Designing a minibinder against Peptidase S14

The binder covers a patch of strands and connecting loops on Peptidase S14 from Methylobacterium, where tyrosine, methionine and leucine side chains lie among small polar residues and exposed backbone. It is a 64-residue minibinder that meets this surface with two helices.

Target sequence: MEPQHDIDRLLHPHVRLYGPVDEAMLGDFLKRLDEVMDEDGPLVVELMTSGGDADIGRRIAQQVRLCREHLHKEMHFVGMTTVYSAGITIMAAFPRCCRYLARDTALLIHGRRTSGDTSVDGPLPAALQVARSKVAELEKGLQLEMQGFAELVKDTDVSEDEIRERAETNWYLTADEALERRLVASLL

Starting binder sequence: GRERERALQAAPDEHFRRHQEVDRRMAEVRAAGGDDAPELIDALIARDYQINDEFWAEYNRIKA

The predicted pose of the binder on its target:
């Protein structure tokens, strides 16, 4: 049960990130953080996104963790409308107790997908190196995905096994379902 | 499976595609950087809210 003052702070976020998770969003996030880092009290980050670049999402998430862990800045997450794909990676960087969703927000959790040409052509030594490179890329992607899933489900009613299985396809959740599974602390 | 269950699975996929389109357009507007970019971004944000309202109306209708 939150005091009324906490609700007012969540409705006036310091940082608003709307649109695709891309280099522009990262740049805006870093610039805005520099502008508000010295403000007293928790920093509120609001996100509305259909997703985007997984590596950029991880970079934003890393910045959140650095601010929380090394600068000891309390940070709260507010999801609005959609928090999809790479947006889930960003949300996961906030502790469960600091995640909030507007009631009409939809979540999409899904695993990273491969794209591009998988053919391997050329002399056998060169072709073998290409194949090894592709395997290494897939293994790294899976490792990073599993790290993100572990952060997302920490202290929730969703196990790492369940999220791994569900994320093999698109796992959509309503805000009410996310609250029921303890993925977030409260709805707005 | 039931026709209703297929529709409930398909509606979120369509919702996702519609929001991806808006996000792609936001990226284009930001990259172009014209004098009207703030107004175009505001319109796209309003479109996101409209898409969301339409999704919930349809999803709740199917589920009822």
């Amino acid at each position: 049960m939150e005091p009324q003052h906490d609700i007012d702070r969540l409705l006036h976020p310091h940082v608003r990130l709307y649109g695709p998770v891309d280099e522009a969003m990262l740049g805006d996030f870093l610039k805005r953080l520099d502008e508000v880092m010295d403000e007293d009290g928790p920093l509120v980050v609001e996100l509305m996104t259909s997703g985007g670049d997984a590596d950029i999402g991880r970079r934003i998430a890393q910045q959140v963790r650095l601010c929380r862990e090394h600068l000891h800045k309390e940070m709260h997450f507010v999801g609005m409308t959609t928090v999809y794909s790479a947006g889930i990676t960003i949300m996961a960087a906030f502790p469960r107790c600091c995640r909030y969703l507007a009631r009409d927000t939809a979540l999409l959790i899904h695993g990273r997908r491969t794209s591009g040409d998988t053919s391997v052509d050329g002399p056998l030594p060169a072709a073998l190196q290409v194949a090894r490179s592709k395997v290494a890329e897939l293994e790294k992607g899976l490792q990073l995905e599993m790290q993100g899933f572990a952060e997302l489900v920490k202290d929730t009613d969703v196990s790492e096994d369940e999220i791994r299985e569900r994320a093999e396809t698109n796992w959509y959740l309503t805000a009410d379902e996310a609250l029921e599974r303890r993925l977030v602390a409260s709805l707005l | 499976g039931r026709e209703r269950e297929r529709a409930l699975q398909a509606a979120p996929d369509e919702h996702f595609r519609r929001h991806q389109e808006v996000d792609r357009r936001m990226a284009e507007v930001r990259a172009a950087g014209g004098d009207d970019a703030p107004e175009l971004i505001d319109a796209l944000i309003a479109r996101d809210y409209q898409i969301n309202d339409e999704f919930w109306a349809e999803y709740n209708r199917i589920k009822a």

All structures and changes in binding described here are computed predictions, not measurements. Each trial mutates the template, the best binder so far, and is compared with it.

1. Q: What happens with His19→Tyr/Trp56→Tyr, one mutation in each helix? A: The pair is predicted to be strongly deleterious. In the template, His19 rests against target Thr82, while Trp56 lies on target Asp104 and Thr174 and hydrogen-bonds to the Asp104 backbone. The variant has no reliable modelled placement, and either mutation could be responsible.

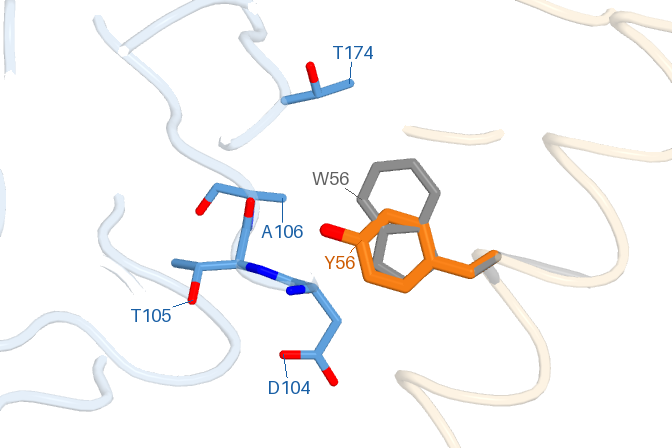
Trp56→Tyr, overlaid on the template's pose near target Asp104 and Thr174, with the old side chain gray, the new one orange and target residues blue. Here and below, any dashes link polar atoms that lie close in one sampled model; the text counts only contacts that most of the models share.

2. Q: How does Asn52→Arg/Trp56→Gln in helix 2 fare? A: It ranks far worse, with no dependable docking. Binder Asn52 normally touches target Thr81 and hydrogen-bonds to both the side chain and backbone of target Asp104. Arginine's charge could suit an aspartate, but its length may not fit, and glutamine lacks tryptophan's broad ring.

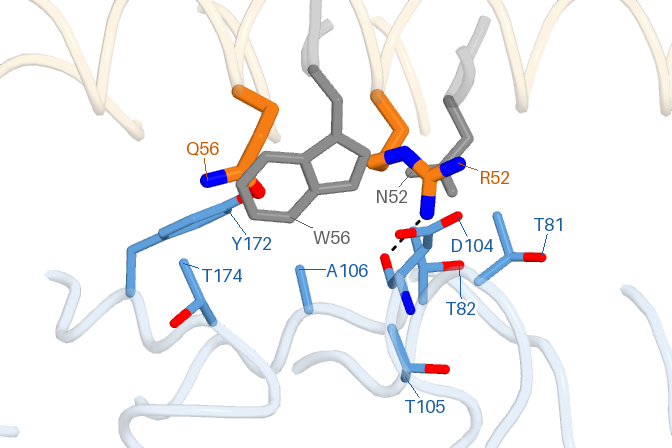
Asn52→Arg/Trp56→Gln near target Thr81, Asp104 and Thr174.

3. Q: What does reversing a charge in helix 1 with Arg6→Glu do? A: The mutation is predicted to be neutral. Neither side chain makes lasting contact with the target, which probably explains the indifference.

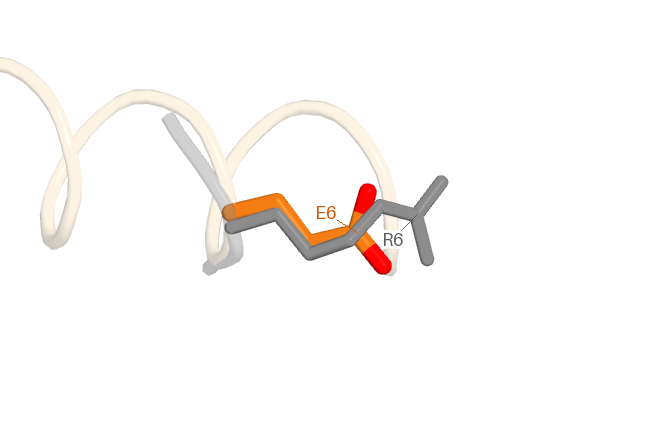
Arg6→Glu, with no target residue near enough to draw.

4. Q: What about Arg30→Lys/Tyr49→Phe? A: These mutations are expected to hurt badly. Arg30 in helix 1 hydrogen-bonds to the backbone of target Tyr18, and Tyr49 in helix 2 only grazes target Tyr18, Met80 and Thr81. Both substitutions are conservative, yet the variant finds no convincing pose, and the contacts do not explain why.

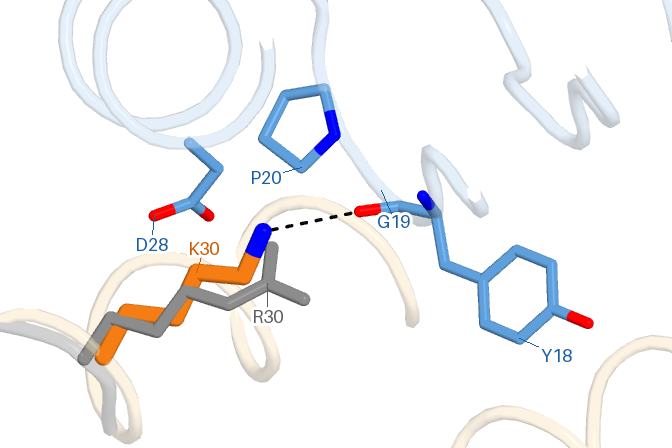
Arg30→Lys near target Tyr18, Gly19 and Pro20.

5. Q: What follows from Asp23→Gly/Tyr49→Val? A: The variant ranks much worse and cannot be placed with confidence. Asp23 in helix 1 sits against target Gly19 and Pro20, hydrogen-bonding to the side chain and backbone of target Ser50. Glycine cannot make those side-chain bonds, and both new residues are poor helix formers, so several causes are plausible.

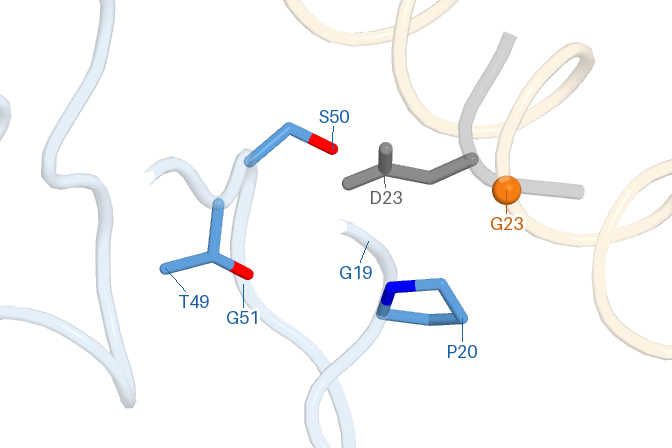
Asp23→Gly near target Gly19, Pro20 and Ser50.

6. Q: How does helix 1 respond to Pro12→Leu/Asp23→Trp? A: The predicted effect is severely deleterious, again leaving the pose uncertain. Pro12 had leaned on target Tyr172. Tryptophan cannot reproduce aspartate's hydrogen bonding to target Ser50 and may crowd that loop, though the leucine is not tested separately.

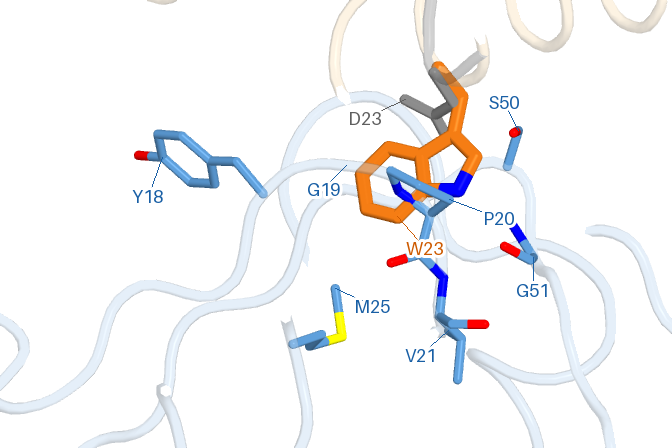
Asp23→Trp, overlaid on the template's pose near target Gly19, Pro20 and Ser50.

7. Q: What is the effect of His15→Lys in helix 1? A: It is predicted to be beneficial, and the variant becomes the template. Lysine keeps histidine's hydrogen bond to target Tyr84, while binder Met26 now packs against target Gly19. A flexible, charged donor may suit this hydroxyl-rich spot, but such similar contacts offer little explanation.

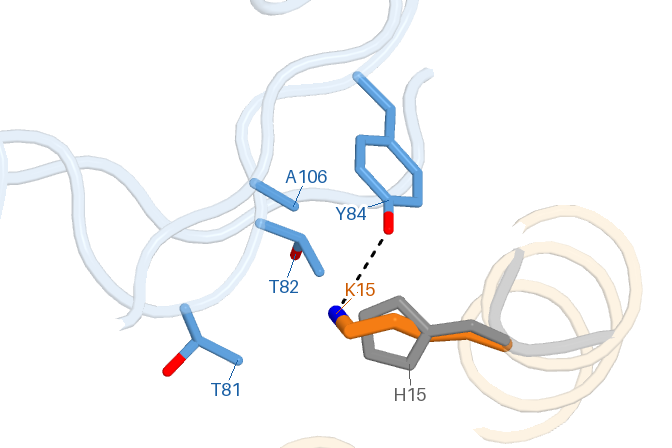
His15→Lys near target Thr81, Thr82 and Tyr84.

8. Q: Where does Pro12→Phe/Asp48→Tyr lead? A: The pair is expected to help, and both mutations are carried forward. Phe12 still packs against target Tyr172, although a backbone hydrogen bond there disappears. In helix 2, Asp48 touched only target Met48; tyrosine also reaches target Thr82 and hydrogen-bonds to the target Ser50 backbone.

Binder Lys15 switches its hydrogen bonding from target Tyr84 to Thr82 and the Thr81 backbone. Binder His19 trades packing for a hydrogen bond with target Thr82, and binder Met26 leaves target Gly19. Removing a charge from beside methionine could be favorable, but neither mutation can claim the credit alone.

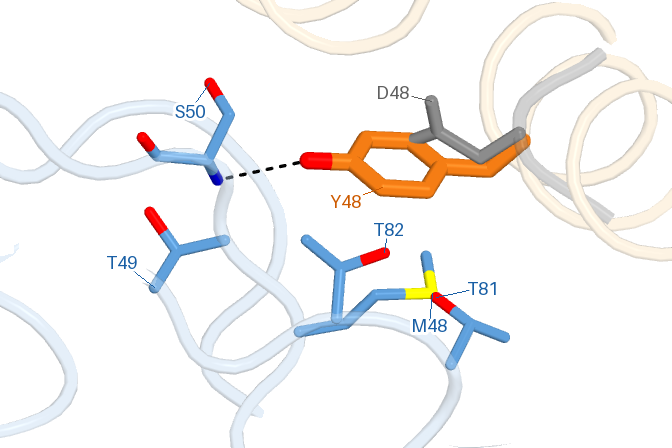
Asp48→Tyr near target Met48, Ser50 and Thr82.

9. Q: What does Tyr48→Val do? A: The ranking is essentially unchanged, so tyrosine stays. Valine keeps the contact with target Met48 but loses those with Thr82 and Ser50, which binder His19 now packs against. The tyrosine's extra reach appears dispensable.

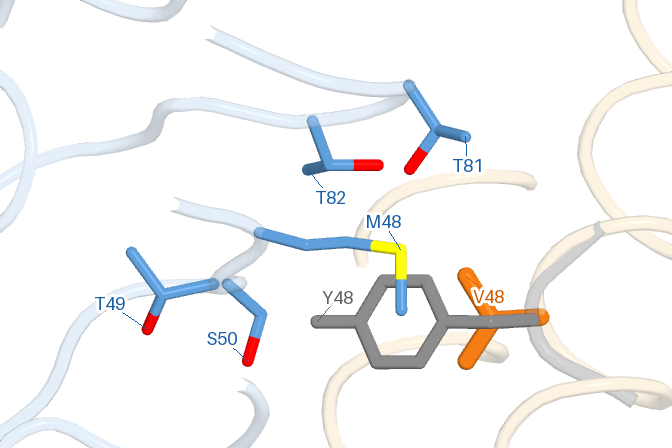
Tyr48→Val near target Met48, Ser50 and Thr82.

10. Q: How does Asp23→Thr/Met26→Gln in helix 1 compare? A: It ranks far worse. Thr23 still touches target Pro20 and hydrogen-bonds to target Ser50, but loses the Gly19 contact and the bond to the Ser50 backbone. Met26 only brushed the target, whereas Gln26 bonds to the target Tyr18 backbone. Binder Arg30 leaves that backbone for a salt bridge with target Asp28, and binder Lys15 regains target Tyr84.

The new bonds evidently do not compensate. Losing aspartate's fuller hold on the loop is a plausible cause, though Gln26 may contribute.

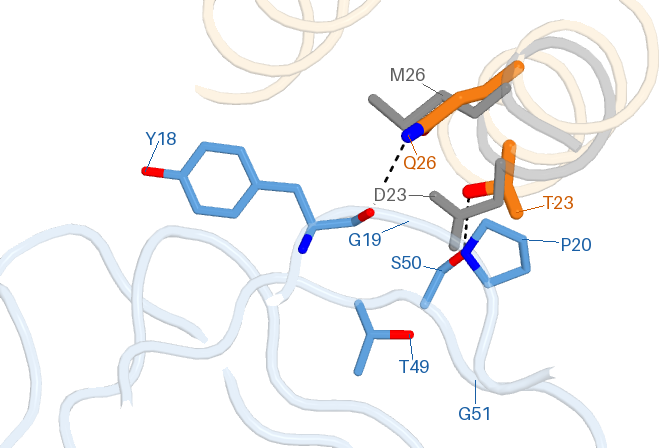
Asp23→Thr/Met26→Gln near target Tyr18, Gly19, Pro20 and Ser50.

11. Q: What comes of Ala27→Lys/Tyr59→His? A: Together they are predicted to be neutral. Lys27 in helix 1, like alanine, only skims target Pro20 and Asp22, forming no salt bridge. In helix 2, histidine gives up most of tyrosine's packing against target Thr174, suggesting that this contact is peripheral.

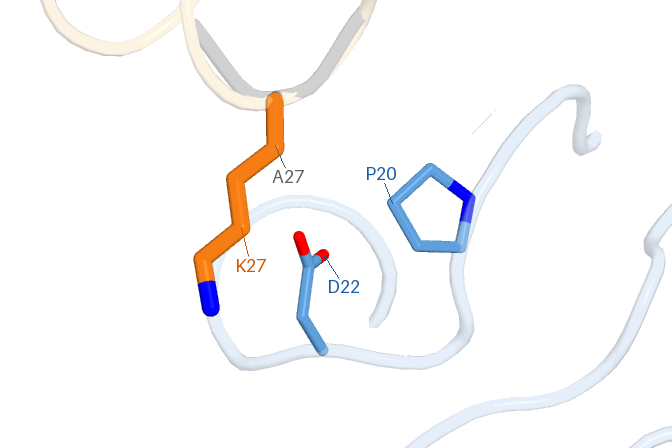
Ala27→Lys near target Pro20 and Asp22.

12. Q: And Phe12→Lys? A: This is expected neither to help nor to hurt. Lysine also lies against target Tyr172, presumably using its hydrocarbon stem, and binder Lys15 gains a hydrogen bond to target Tyr84. An aromatic ring seems unnecessary here.

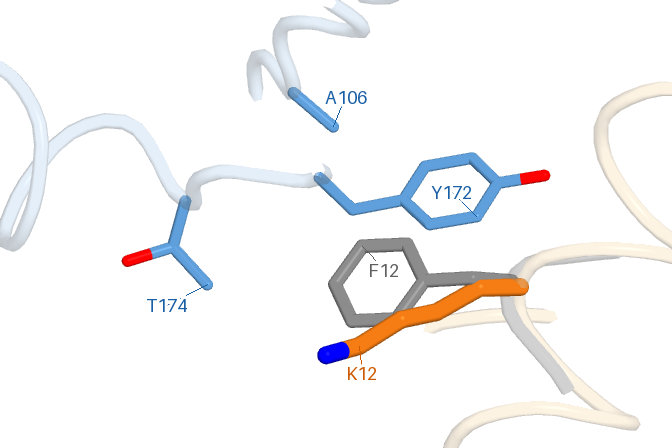
Phe12→Lys near target Tyr172.

13. Q: How does Tyr48→His fare? A: It ranks about level with the template. Histidine retains only the target Met48 contact. Binder Lys15 and His19 lose their hydrogen bonds around target Thr81 and Thr82, while His19 packs on Thr82 and binder Met26 meets target Tyr18 and Gly19. These arrangements appear interchangeable.

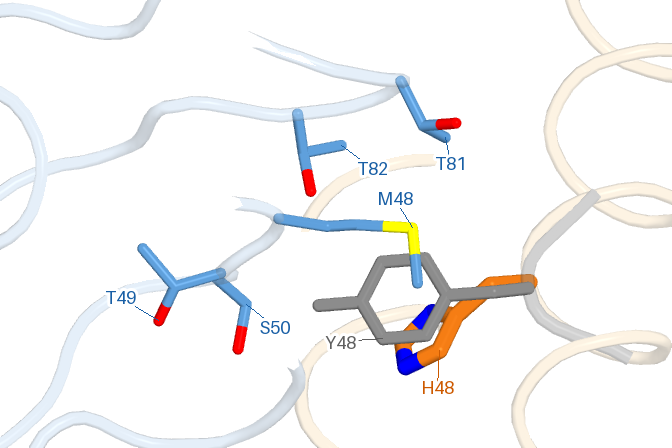
Tyr48→His near target Met48, Ser50 and Thr82.

14. Q: What happens with Asp13→Glu/Tyr49→Phe? A: The prediction is neutral. In helix 1, glutamate keeps aspartate's packing against target Tyr172 but drops the hydrogen bond. Phe49 adds target Met80 to tyrosine's contacts with target Met48 and Thr81. Either both changes matter little or they offset each other.

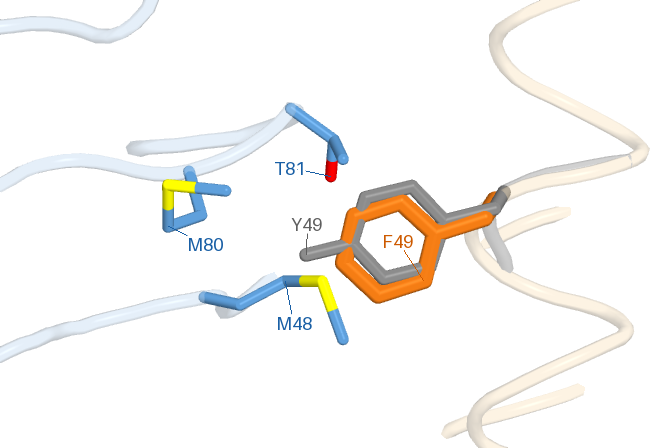
Tyr49→Phe near target Met48, Met80 and Thr81.

15. Q: What is the result of Arg30→Ala? A: It is predicted to be neutral, even though the hydrogen bond to the target Tyr18 backbone vanishes and nothing replaces it. This template seems not to need that bond. Each position changed in trial 4 has now tolerated a mutation, so that result may reflect the particular combination or the earlier template.

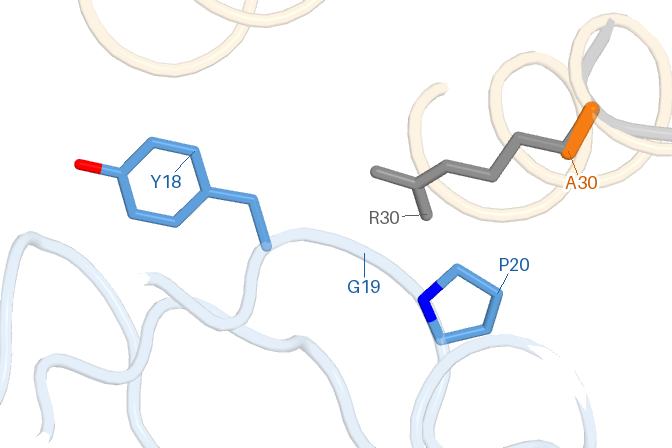
Arg30→Ala near target Tyr18, Gly19 and Pro20.

16. Q: What about Gln9→Lys/Tyr48→Ile? A: The variant ranks much the same as the template. In helix 1, Lys9 loses glutamine's contact with target Tyr172. Ile48 holds only target Met48, while binder His19 packs against target Ser50 and Thr82, and binder Met26 against target Tyr18. Neighbors may again be making up for the smaller side chain.

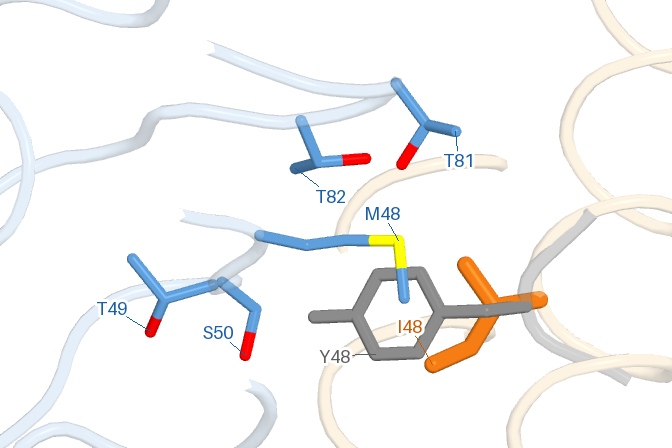
Tyr48→Ile near target Met48, Ser50 and Thr82.

The best design is the template from trial 8, carrying Pro12→Phe/His15→Lys/Asp48→Tyr. It ranks far better than the start in predicted binding, and its interface is modelled with confidence.

Final binder sequence: GRERERALQAAFDEKFRRHQEVDRRMAEVRAAGGDDAPELIDALIARYYQINDEFWAEYNRIKA

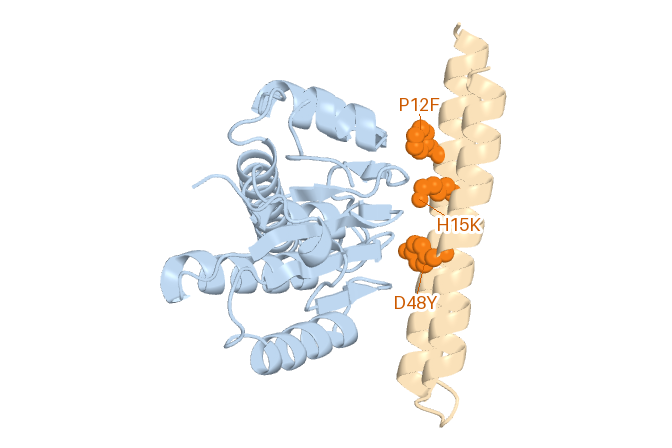
The final complex, with the target pale blue, the binder pale orange and the side chains of Pro12→Phe/His15→Lys/Asp48→Tyr as orange spheres.

The predictions favor keeping binder Asp23, a short hydrogen-bond acceptor, at target Ser50, and binder Asn52 and Trp56, a compact amide and a broad ring, at target Asp104. Every variant replacing any of these ranks far worse, although each carries two mutations. Binder Phe16, against target Tyr84, Leu108 and His110, and binder Ile45, against target Tyr18 and Met48, provide hydrophobic packing but remain untested.

Lysine is favored over histidine at binder position 15, near the target's threonine and tyrosine hydroxyls. Beside target Met48, binder position 48 accepts tyrosine, valine, histidine or isoleucine, all largely uncharged. Position 12 accepts phenylalanine or lysine against target Tyr172, and binder positions 6, 9, 27, 30 and 59 show some freedom. The models argue against disturbing the contacts at target Ser50 and Asp104, and against assuming that a new hydrogen bond elsewhere will repay their loss.